# Fitting a nanobody to a surface of strands

A site built largely from beta strands poses a mixed chemical problem. Charged and oily side chains lie close together among polar backbone groups, and a binder must make up for the water it displaces from any polar group it covers. The target here is a DUF3219 domain-containing protein from Bacillus, and the binder is a nanobody. All structures and binding changes described are computed, and none has been confirmed by measurement.

Target sequence: MALQIPKYVLNNGLIAENAYAIITNLNGNTTMTIELTLYISKEAFSEERPSIDVRLFDYEPDTSERSYNYHVQGYDYLKTIFPDAIHAE

Starting nanobody: EVQLVESGGGLVQPGGSLTLSCAASGFTVSDHLIAWYRQAPGKKRELVAYIKKDGGTHYMDSVKGRFTISRDNAKNSVYLQMNSLRAEDTAVYYCAKRDTSKRNEEYGGYLYWGQGTLVTVSS

Here is the predicted structure of the unmutated complex.
């Protein structure tokens, strides 16, 4: 469960192509807070190399499916922020 | 105008303590998630801790148990109490407010930042 972001702009203006973005913490109740961790690649994540960024986002979950779908809802929300992102494993 | 002003940085010995302050204007701190970030020379800026609208506090593993974030709504301010300081805590510390209302924020996103306050932990 992750996203691949084709073009992620770092705070110094450099571009990470095909950044691997994974939710590393999801917390809350009526408002969910996402800790999204970005890696330069899926391989960097798998090799436990340092992340390139950690971002925070909030979303309002659909509570009709609350116990099962909060990560799925989180990634769906993130695709509204990163519209070119695709699911990755 | 949204403005954040950090203060309280300085030179401290290892094992010492400092309290950082973040004074906000142009918005109400209790309506937003407020985060502390830090950037050491030659390093990327990293998340340290944050406080949510509901008062919930969260910490990165590197500071958990040593740092405490708090909020004073009457003073429209957020604080970072730093204890048991180590050399690796040396950095410029920034408080930040996210712009969570914009759907089309650019990749890499922008937070509203202050100017930062330097914390130096001497060896």
């Amino acid at each position: 469960m992750a996203l691949q972001i084709p073009k992620y702009v770092l705070n110094n203006g450099l571009i990470a192509e095909n950044a691997y973005a994974i939710i590393t913490n999801l917390n809350g109740n009526t408002t969910m807070t996402i800790e999204l961790t970005l890696y330069i690649s899926k391989e960097a994540f798998s090799e436990e190399r340092p992340s390139i960024d950690v971002r925070l986002f909030d979303y309002e979950p659909d509570t009709s499916e609350r116990s099962y779908n909060y990560h799925v809802q989180g990634y769906d929300y993130l695709k509204t922020i990163f519209p070119d992102a695709i699911h990755a494993e | 105008e949204v403005q954040l002003v950090e203060s309280g940085g300085g030179l401290v010995q290892p094992g010492g303590s400092l309290t950082l302050s973040c004074a906000a204007s142009g918005f109400t701190v209790s309506d937003h998630l407020i985060a502390w970030y830090r950037q050491a020379p030659g390093k990327k800026r990293e998340l340290v801790a944050y406080i949510k609208k509901d008062g919930g506090t969260h910490y990165m593993d590197s500071v958990k148990g040593r740092f405490t974030i708090s909020r004073d709504n009457a003073k429209n301010s957020v604080y970072l109490q730093m204890n048991s300081l180590r050399a690796e805590d040396t950095a410029v510390y920034y408080c930040a407010k996210r712009d969570t209302s914009k759907r089309n924020e650019e990749y890499g996103g922008y937070l509203y930042w202050g100017q930062g306050t330097l914390v130096t932990v001497s060896s």

Numbering runs sequentially along each chain, without an antibody scheme, and CDR1 to CDR3 are the nanobody's binding loops. Each mutant is built from and compared with the parent, the best design so far.

## The far end of CDR3

Changing tyrosine 110 to arginine brings a large improvement in predicted affinity. The starting design cannot be placed reliably on the target, while in the mutant, Arg110 just grazes the target's Arg55. So faint a contact does not explain the gain. This mutant becomes the parent.

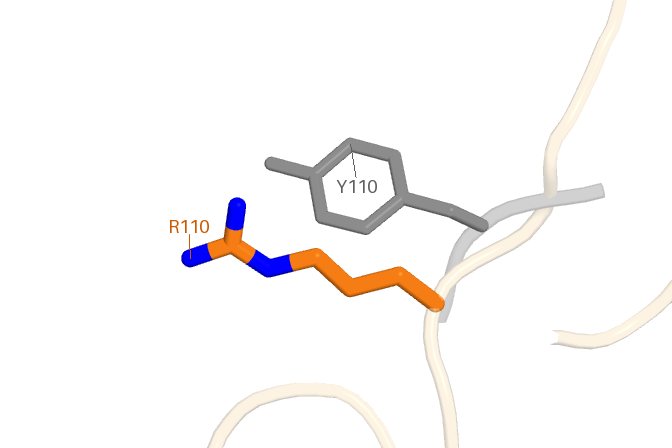
Tyrosine 110 to arginine, with the old side chain gray and the new one orange; target residues, blue in close-ups, are too distant to appear here. These views use one predicted model apiece and draw its polar contacts as dashes; a bond that most other predictions lack is treated as absent in the text.

With glycine 108 to tyrosine, the prediction is that the nanobody binds worse. The glycine brushes the target's Arg55, Phe57, Ile81 and Phe82, whereas the tyrosine rests against target Tyr8, Val9 and Phe82 and hydrogen bonds to the Val9 backbone. Accommodating the ring may cost this parent's loop more than those contacts repay, and Gly108 stays.

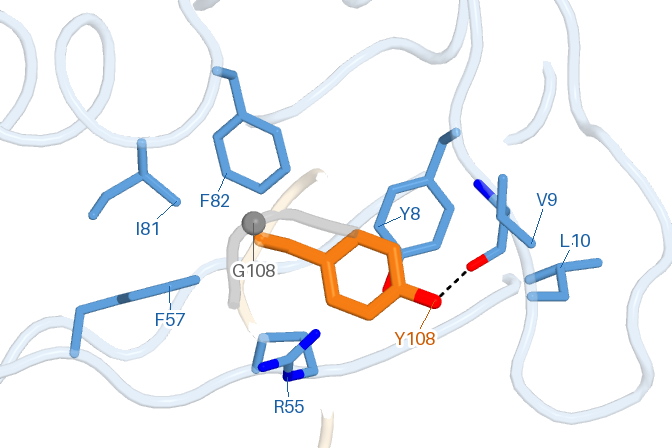
Glycine 108 to tyrosine, with target residues including Tyr8, Val9 and Phe82.

For glycine 109 to serine, the direction of predicted binding is sharply downward. The glycine's backbone hydrogen bonds to the target's Arg55, but the mutant has no dependable binding position. The loop may need glycine's small size or backbone freedom here, and the parent keeps it.

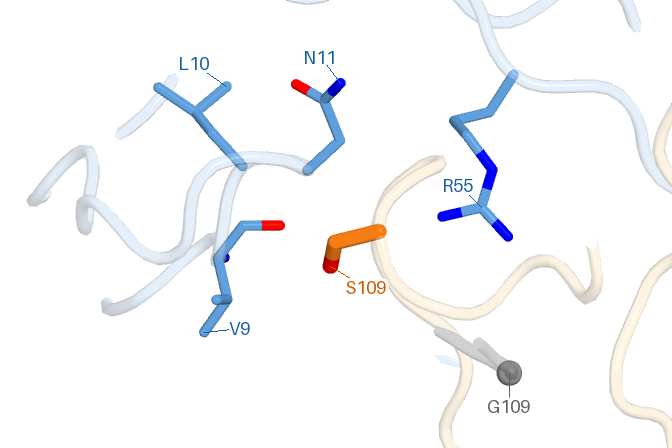
Glycine 109 to serine, laid onto the parent's pose beside target Val9, Leu10, Asn11 and Arg55.

## The near end of CDR3

All told, the threonine 100 to aspartate mutant is expected to bind more strongly. Neither residue keeps a lasting contact with the target, but the nanobody shifts. Its framework Tyr37 trades a hydrogen bond to the target's Val54 backbone for a hydrogen bond and packing with target Glu35. Binder Lys44 meets target Glu48, while binder Leu33 eases away from target Thr33 and Leu56. The benefit therefore looks indirect, and Asp100 is carried forward.

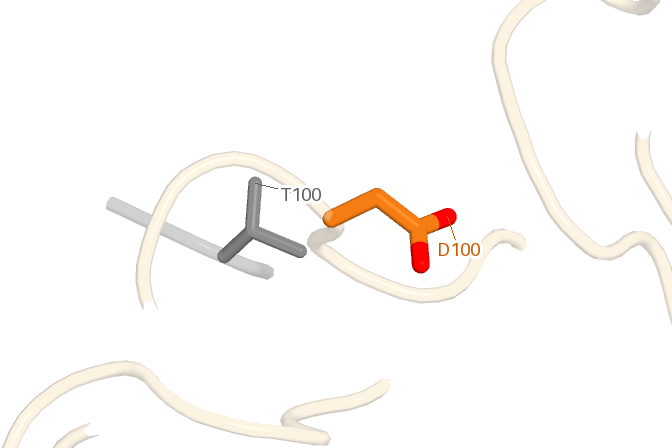
Threonine 100 to aspartate, with the old binder laid onto the new pose and no target residue near enough to draw.

Introduced into this parent, arginine 98 to lysine produces a large loss in modelled binding. Both side chains lie against the target's Leu56 and form a salt bridge with its Asp58, and lysine also reaches its Phe57. However, binder Lys52 loses a hydrogen bond to target Thr33 and its own salt bridge with Asp58. Positive charge alone is apparently not enough, and Arg98 stays.

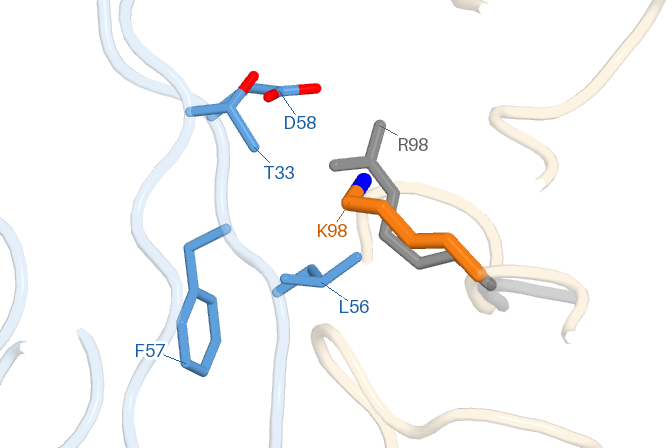
Arginine 98 to lysine, with target Thr33, Leu56, Phe57 and Asp58.

Changing arginine 98 to phenylalanine gives a steep decline in computed affinity. The ring sits against the target's Arg55 and Leu56 but cannot form the salt bridge. The nanobody moves, bringing its Leu33 against target Thr33, Leu56 and Asp58 while its Tyr37 and Lys44 lose target Glu35 and Glu48. Position 98 may help set how the whole binder sits, and the mutation is dropped.

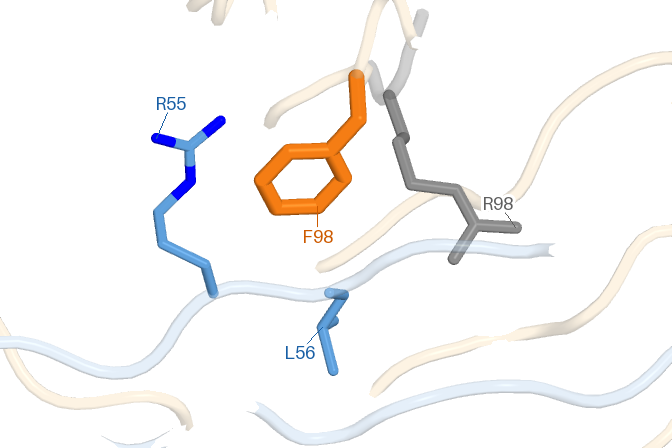
Arginine 98 to phenylalanine near target Arg55 and Leu56, with the old binder laid onto the new pose.

## CDR2 and the middle of CDR3

With histidine 58 to asparagine, glutamate 105 to arginine and glycine 108 to tyrosine together, the prediction is that the nanobody binds better. In CDR2, Asn58 keeps histidine's packing against the target's Asn27 but loses the hydrogen bond. In CDR3, Arg105 trades glutamate's contact with target Phe82 for Ile81 and Pro83, and hydrogen bonds to the target's Thr80 backbone. Binder Tyr108 lies against target Phe57 and hydrogen bonds to the backbone of target Asp58. The binder's backbone still holds target Arg55 at positions 105 and 108, and now at Glu106 too.

Tyr108 was unfavorable alone in an earlier parent and finds different partners here, which suggests that its value depends on context. No single mutation can take the credit, and all three pass into the parent.

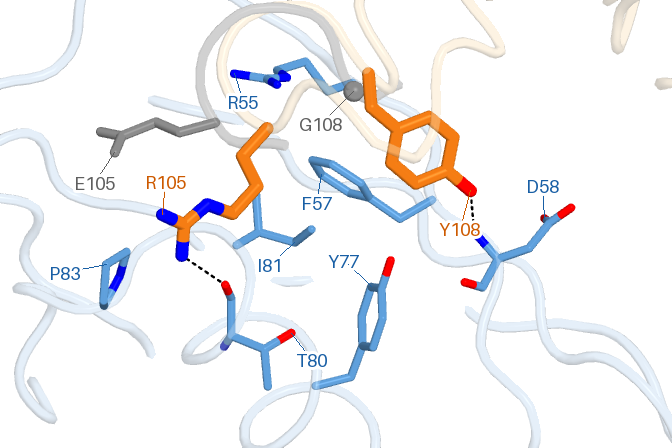
Glutamate 105 to arginine and glycine 108 to tyrosine, with target residues including Arg55, Phe57, Asp58, Thr80, Ile81 and Pro83.

For lysine 52 to threonine in CDR2, predicted binding shows no clear move in either direction. The lysine hydrogen bonds to the target's Thr33, while the shorter threonine has no persistent partner. That bond seems dispensable, though the parent retains Lys52.

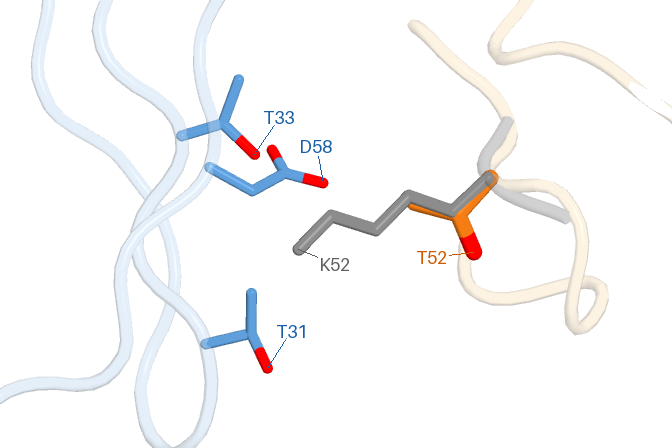
Lysine 52 to threonine, with target Thr31, Thr33 and Asp58.

## Across the loops and along the Leu56 strand

Taken together, leucine 33 to isoleucine, tyrosine 107 to arginine and glycine 109 to tyrosine give a mutant expected to bind far more weakly. In the parent, Leu33 of CDR1 and Tyr107 only skim the target, but Gly109 makes a backbone-to-backbone hydrogen bond with target Leu56. The mutant has no reliable placement and is set aside. The serine result makes losing Gly109 a plausible cause, though it is not isolated here.

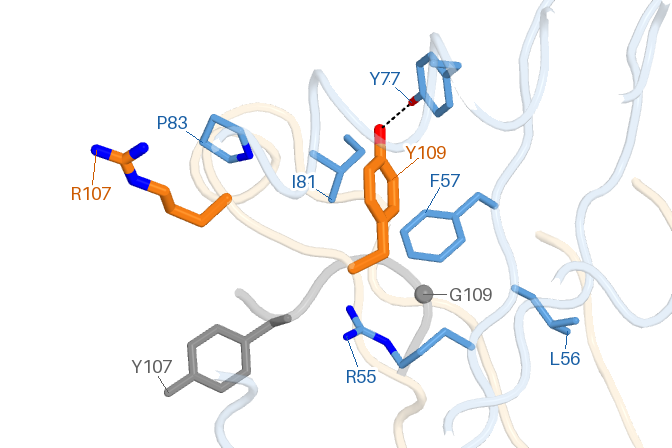
Glycine 109 to tyrosine and tyrosine 107 to arginine, with target residues including Arg55, Leu56 and Phe57.

Introduced into the parent, threonine 28 to proline, lysine 52 to threonine and arginine 110 to proline produce a large predicted loss, leaving no trustworthy model of the complex. Binder Thr28, in CDR1, has no regular target contact, and Thr52 was tolerated alone. Suspicion falls on the loss of Arg110, which in this parent hydrogen bonds to the target's Val9 backbone and Asn11, forms a salt bridge with its Asp53, and lies against its Arg55 despite their like charges. Proline cannot supply that polar network, although either proline could also distort a loop. The parent is unchanged.

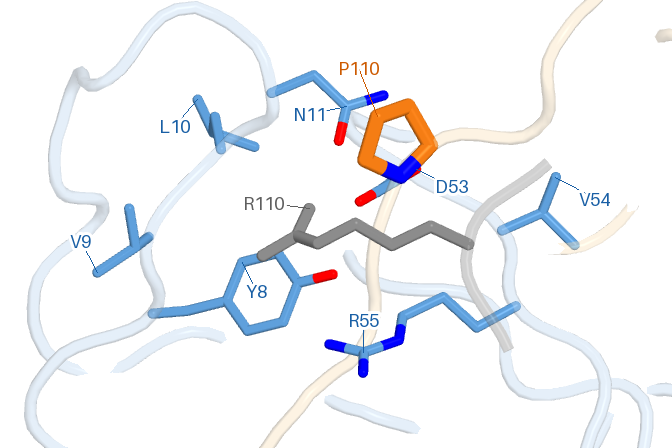
Arginine 110 to proline, laid onto the parent's pose near target Val9, Asn11, Asp53 and Arg55.

Changing leucine 111 to glutamine brings a steep decline in predicted affinity. The leucine, in CDR3, nestles against the target's Leu56, and the mutant cannot be positioned with confidence. A polar amide is probably a poor partner for that oily side chain, so Leu111 stays.

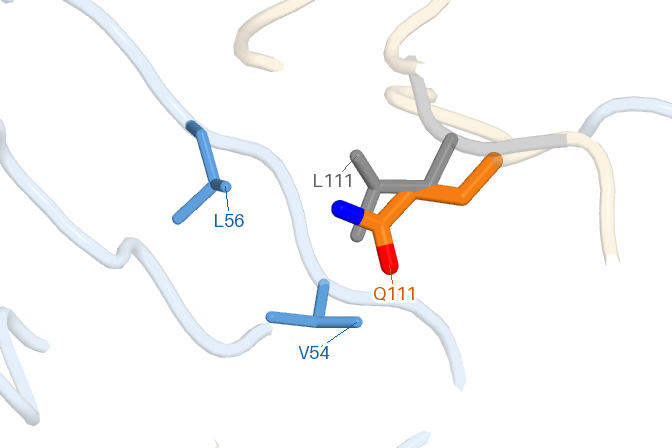
Leucine 111 to glutamine, laid onto the parent's pose beside target Val54 and Leu56.

With lysine 52 to glutamate, arginine 98 to leucine and glycine 109 to leucine, the prediction is that the nanobody binds far worse. The original residues engage the target's Thr33, Leu56 and Asp58, and no convincing arrangement emerges without them. Removing positive charge near that aspartate and crowding the backbone at position 109 could both contribute. None of the three is kept.

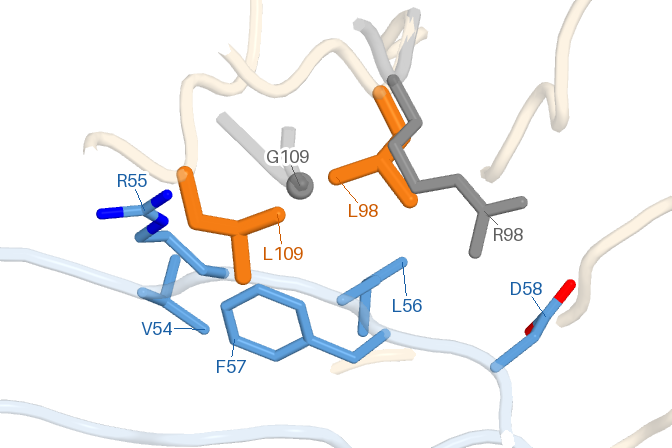
Glycine 109 to leucine and arginine 98 to leucine, laid onto the parent's pose along target Val54 to Asp58.

## Around the target's Asp58

For lysine 102 to glutamate in CDR3, computed binding stays about level. The lysine only brushes the target's Asp58 and the glutamate holds no contact, which may be why reversing the charge matters so little. The parent keeps Lys102.

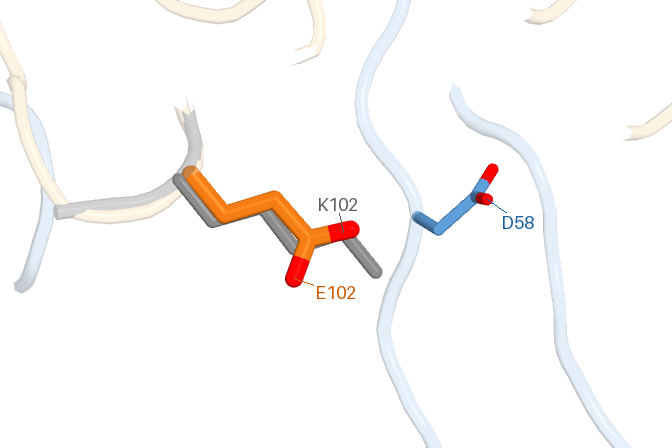
Lysine 102 to glutamate, with target Asp58.

Overall, the arginine 98 to valine mutant is expected to bind more weakly. Valine still touches the target's Leu56 but gives up the salt bridge with its Asp58. Elsewhere, the losses include binder Arg110's salt bridge with target Asp53, and the gains include a hydrogen bond from binder Tyr108 to target Tyr77. Since lysine kept the Asp58 bridge and still lost heavily in an earlier parent, arginine's shape probably matters as well as its charge. Arg98 remains.

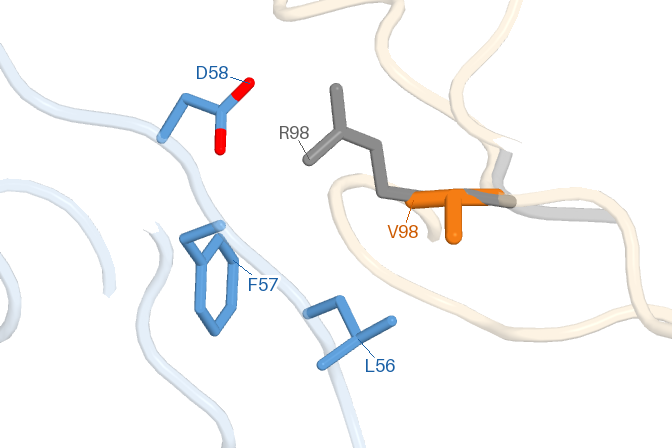
Arginine 98 to valine, with target Leu56, Phe57 and Asp58.

## CDR2 beside the target's Asn27

Introduced into the parent, asparagine 58 to threonine produces essentially no change in predicted binding. Both residues rest against the target's Asn27. Binder Lys52 regains a salt bridge with target Asp58 to no evident benefit, and Asn58 stays.

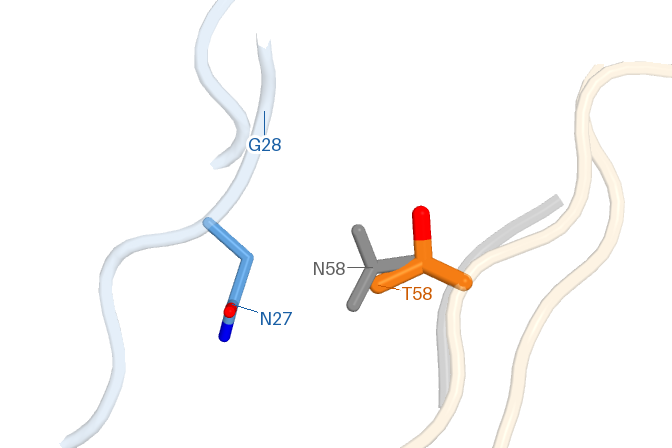
Asparagine 58 to threonine, with target Asn27 and Gly28.

Changing asparagine 58 to methionine gives no real departure from the parent's modelled affinity. The contact with target Asn27 persists. Binder Lys52 pairs with target Asp58 and binder Met60 meets target Asn25, while binder Arg105 loses its hydrogen bond to the target's Thr80 backbone. These changes may offset one another, and the mutation is not kept.

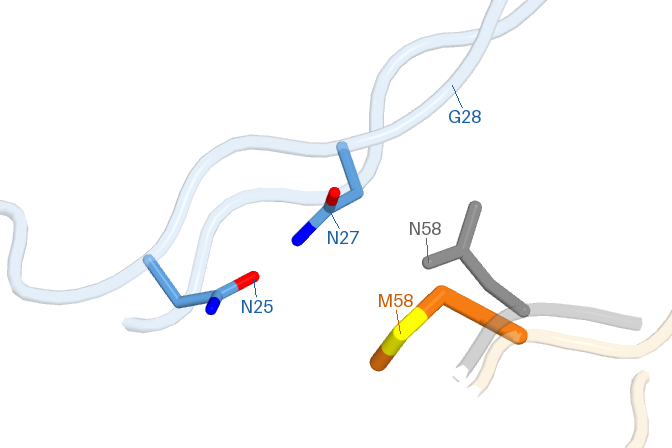
Asparagine 58 to methionine, with target Asn25, Asn27 and Gly28.

## The whole interface

The best design carries Asn58, Asp100, Arg105, Tyr108 and Arg110. It is predicted to bind far better than the start, with a confidently modelled interface.

Final nanobody: EVQLVESGGGLVQPGGSLTLSCAASGFTVSDHLIAWYRQAPGKKRELVAYIKKDGGTNYMDSVKGRFTISRDNAKNSVYLQMNSLRAEDTAVYYCAKRDDSKRNREYYGRLYWGQGTLVTVSS

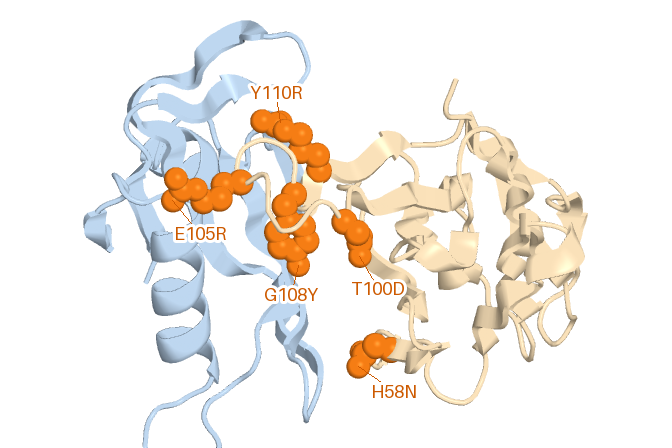
The final complex, with the target pale blue, the binder pale orange and side chains that differ from the start as orange spheres.

The predictions favor a CDR3 whose backbone hydrogen bonds to the target's Arg55 and Leu56, with glycine at 109 and an oily leucine at 111. They favor arginines at 98 and 110, facing target Asp58 and Asp53, and aspartate at 100, apparently for an indirect effect. Binder Arg105 and Tyr108, which reach target Ile81 and Phe57, are supported only as a set with Asn58. The binder's Tyr37, Leu47 and Tyr50 extend the interface over target Glu35 and Thr33, but no mutant tests them.

Binder positions 52, 58 and 102 look tolerant of the single mutations tried. The predictions argue against adding a side chain at 109, putting a polar one at 111, or replacing Arg98, even with lysine, and they suggest caution with proline at 110.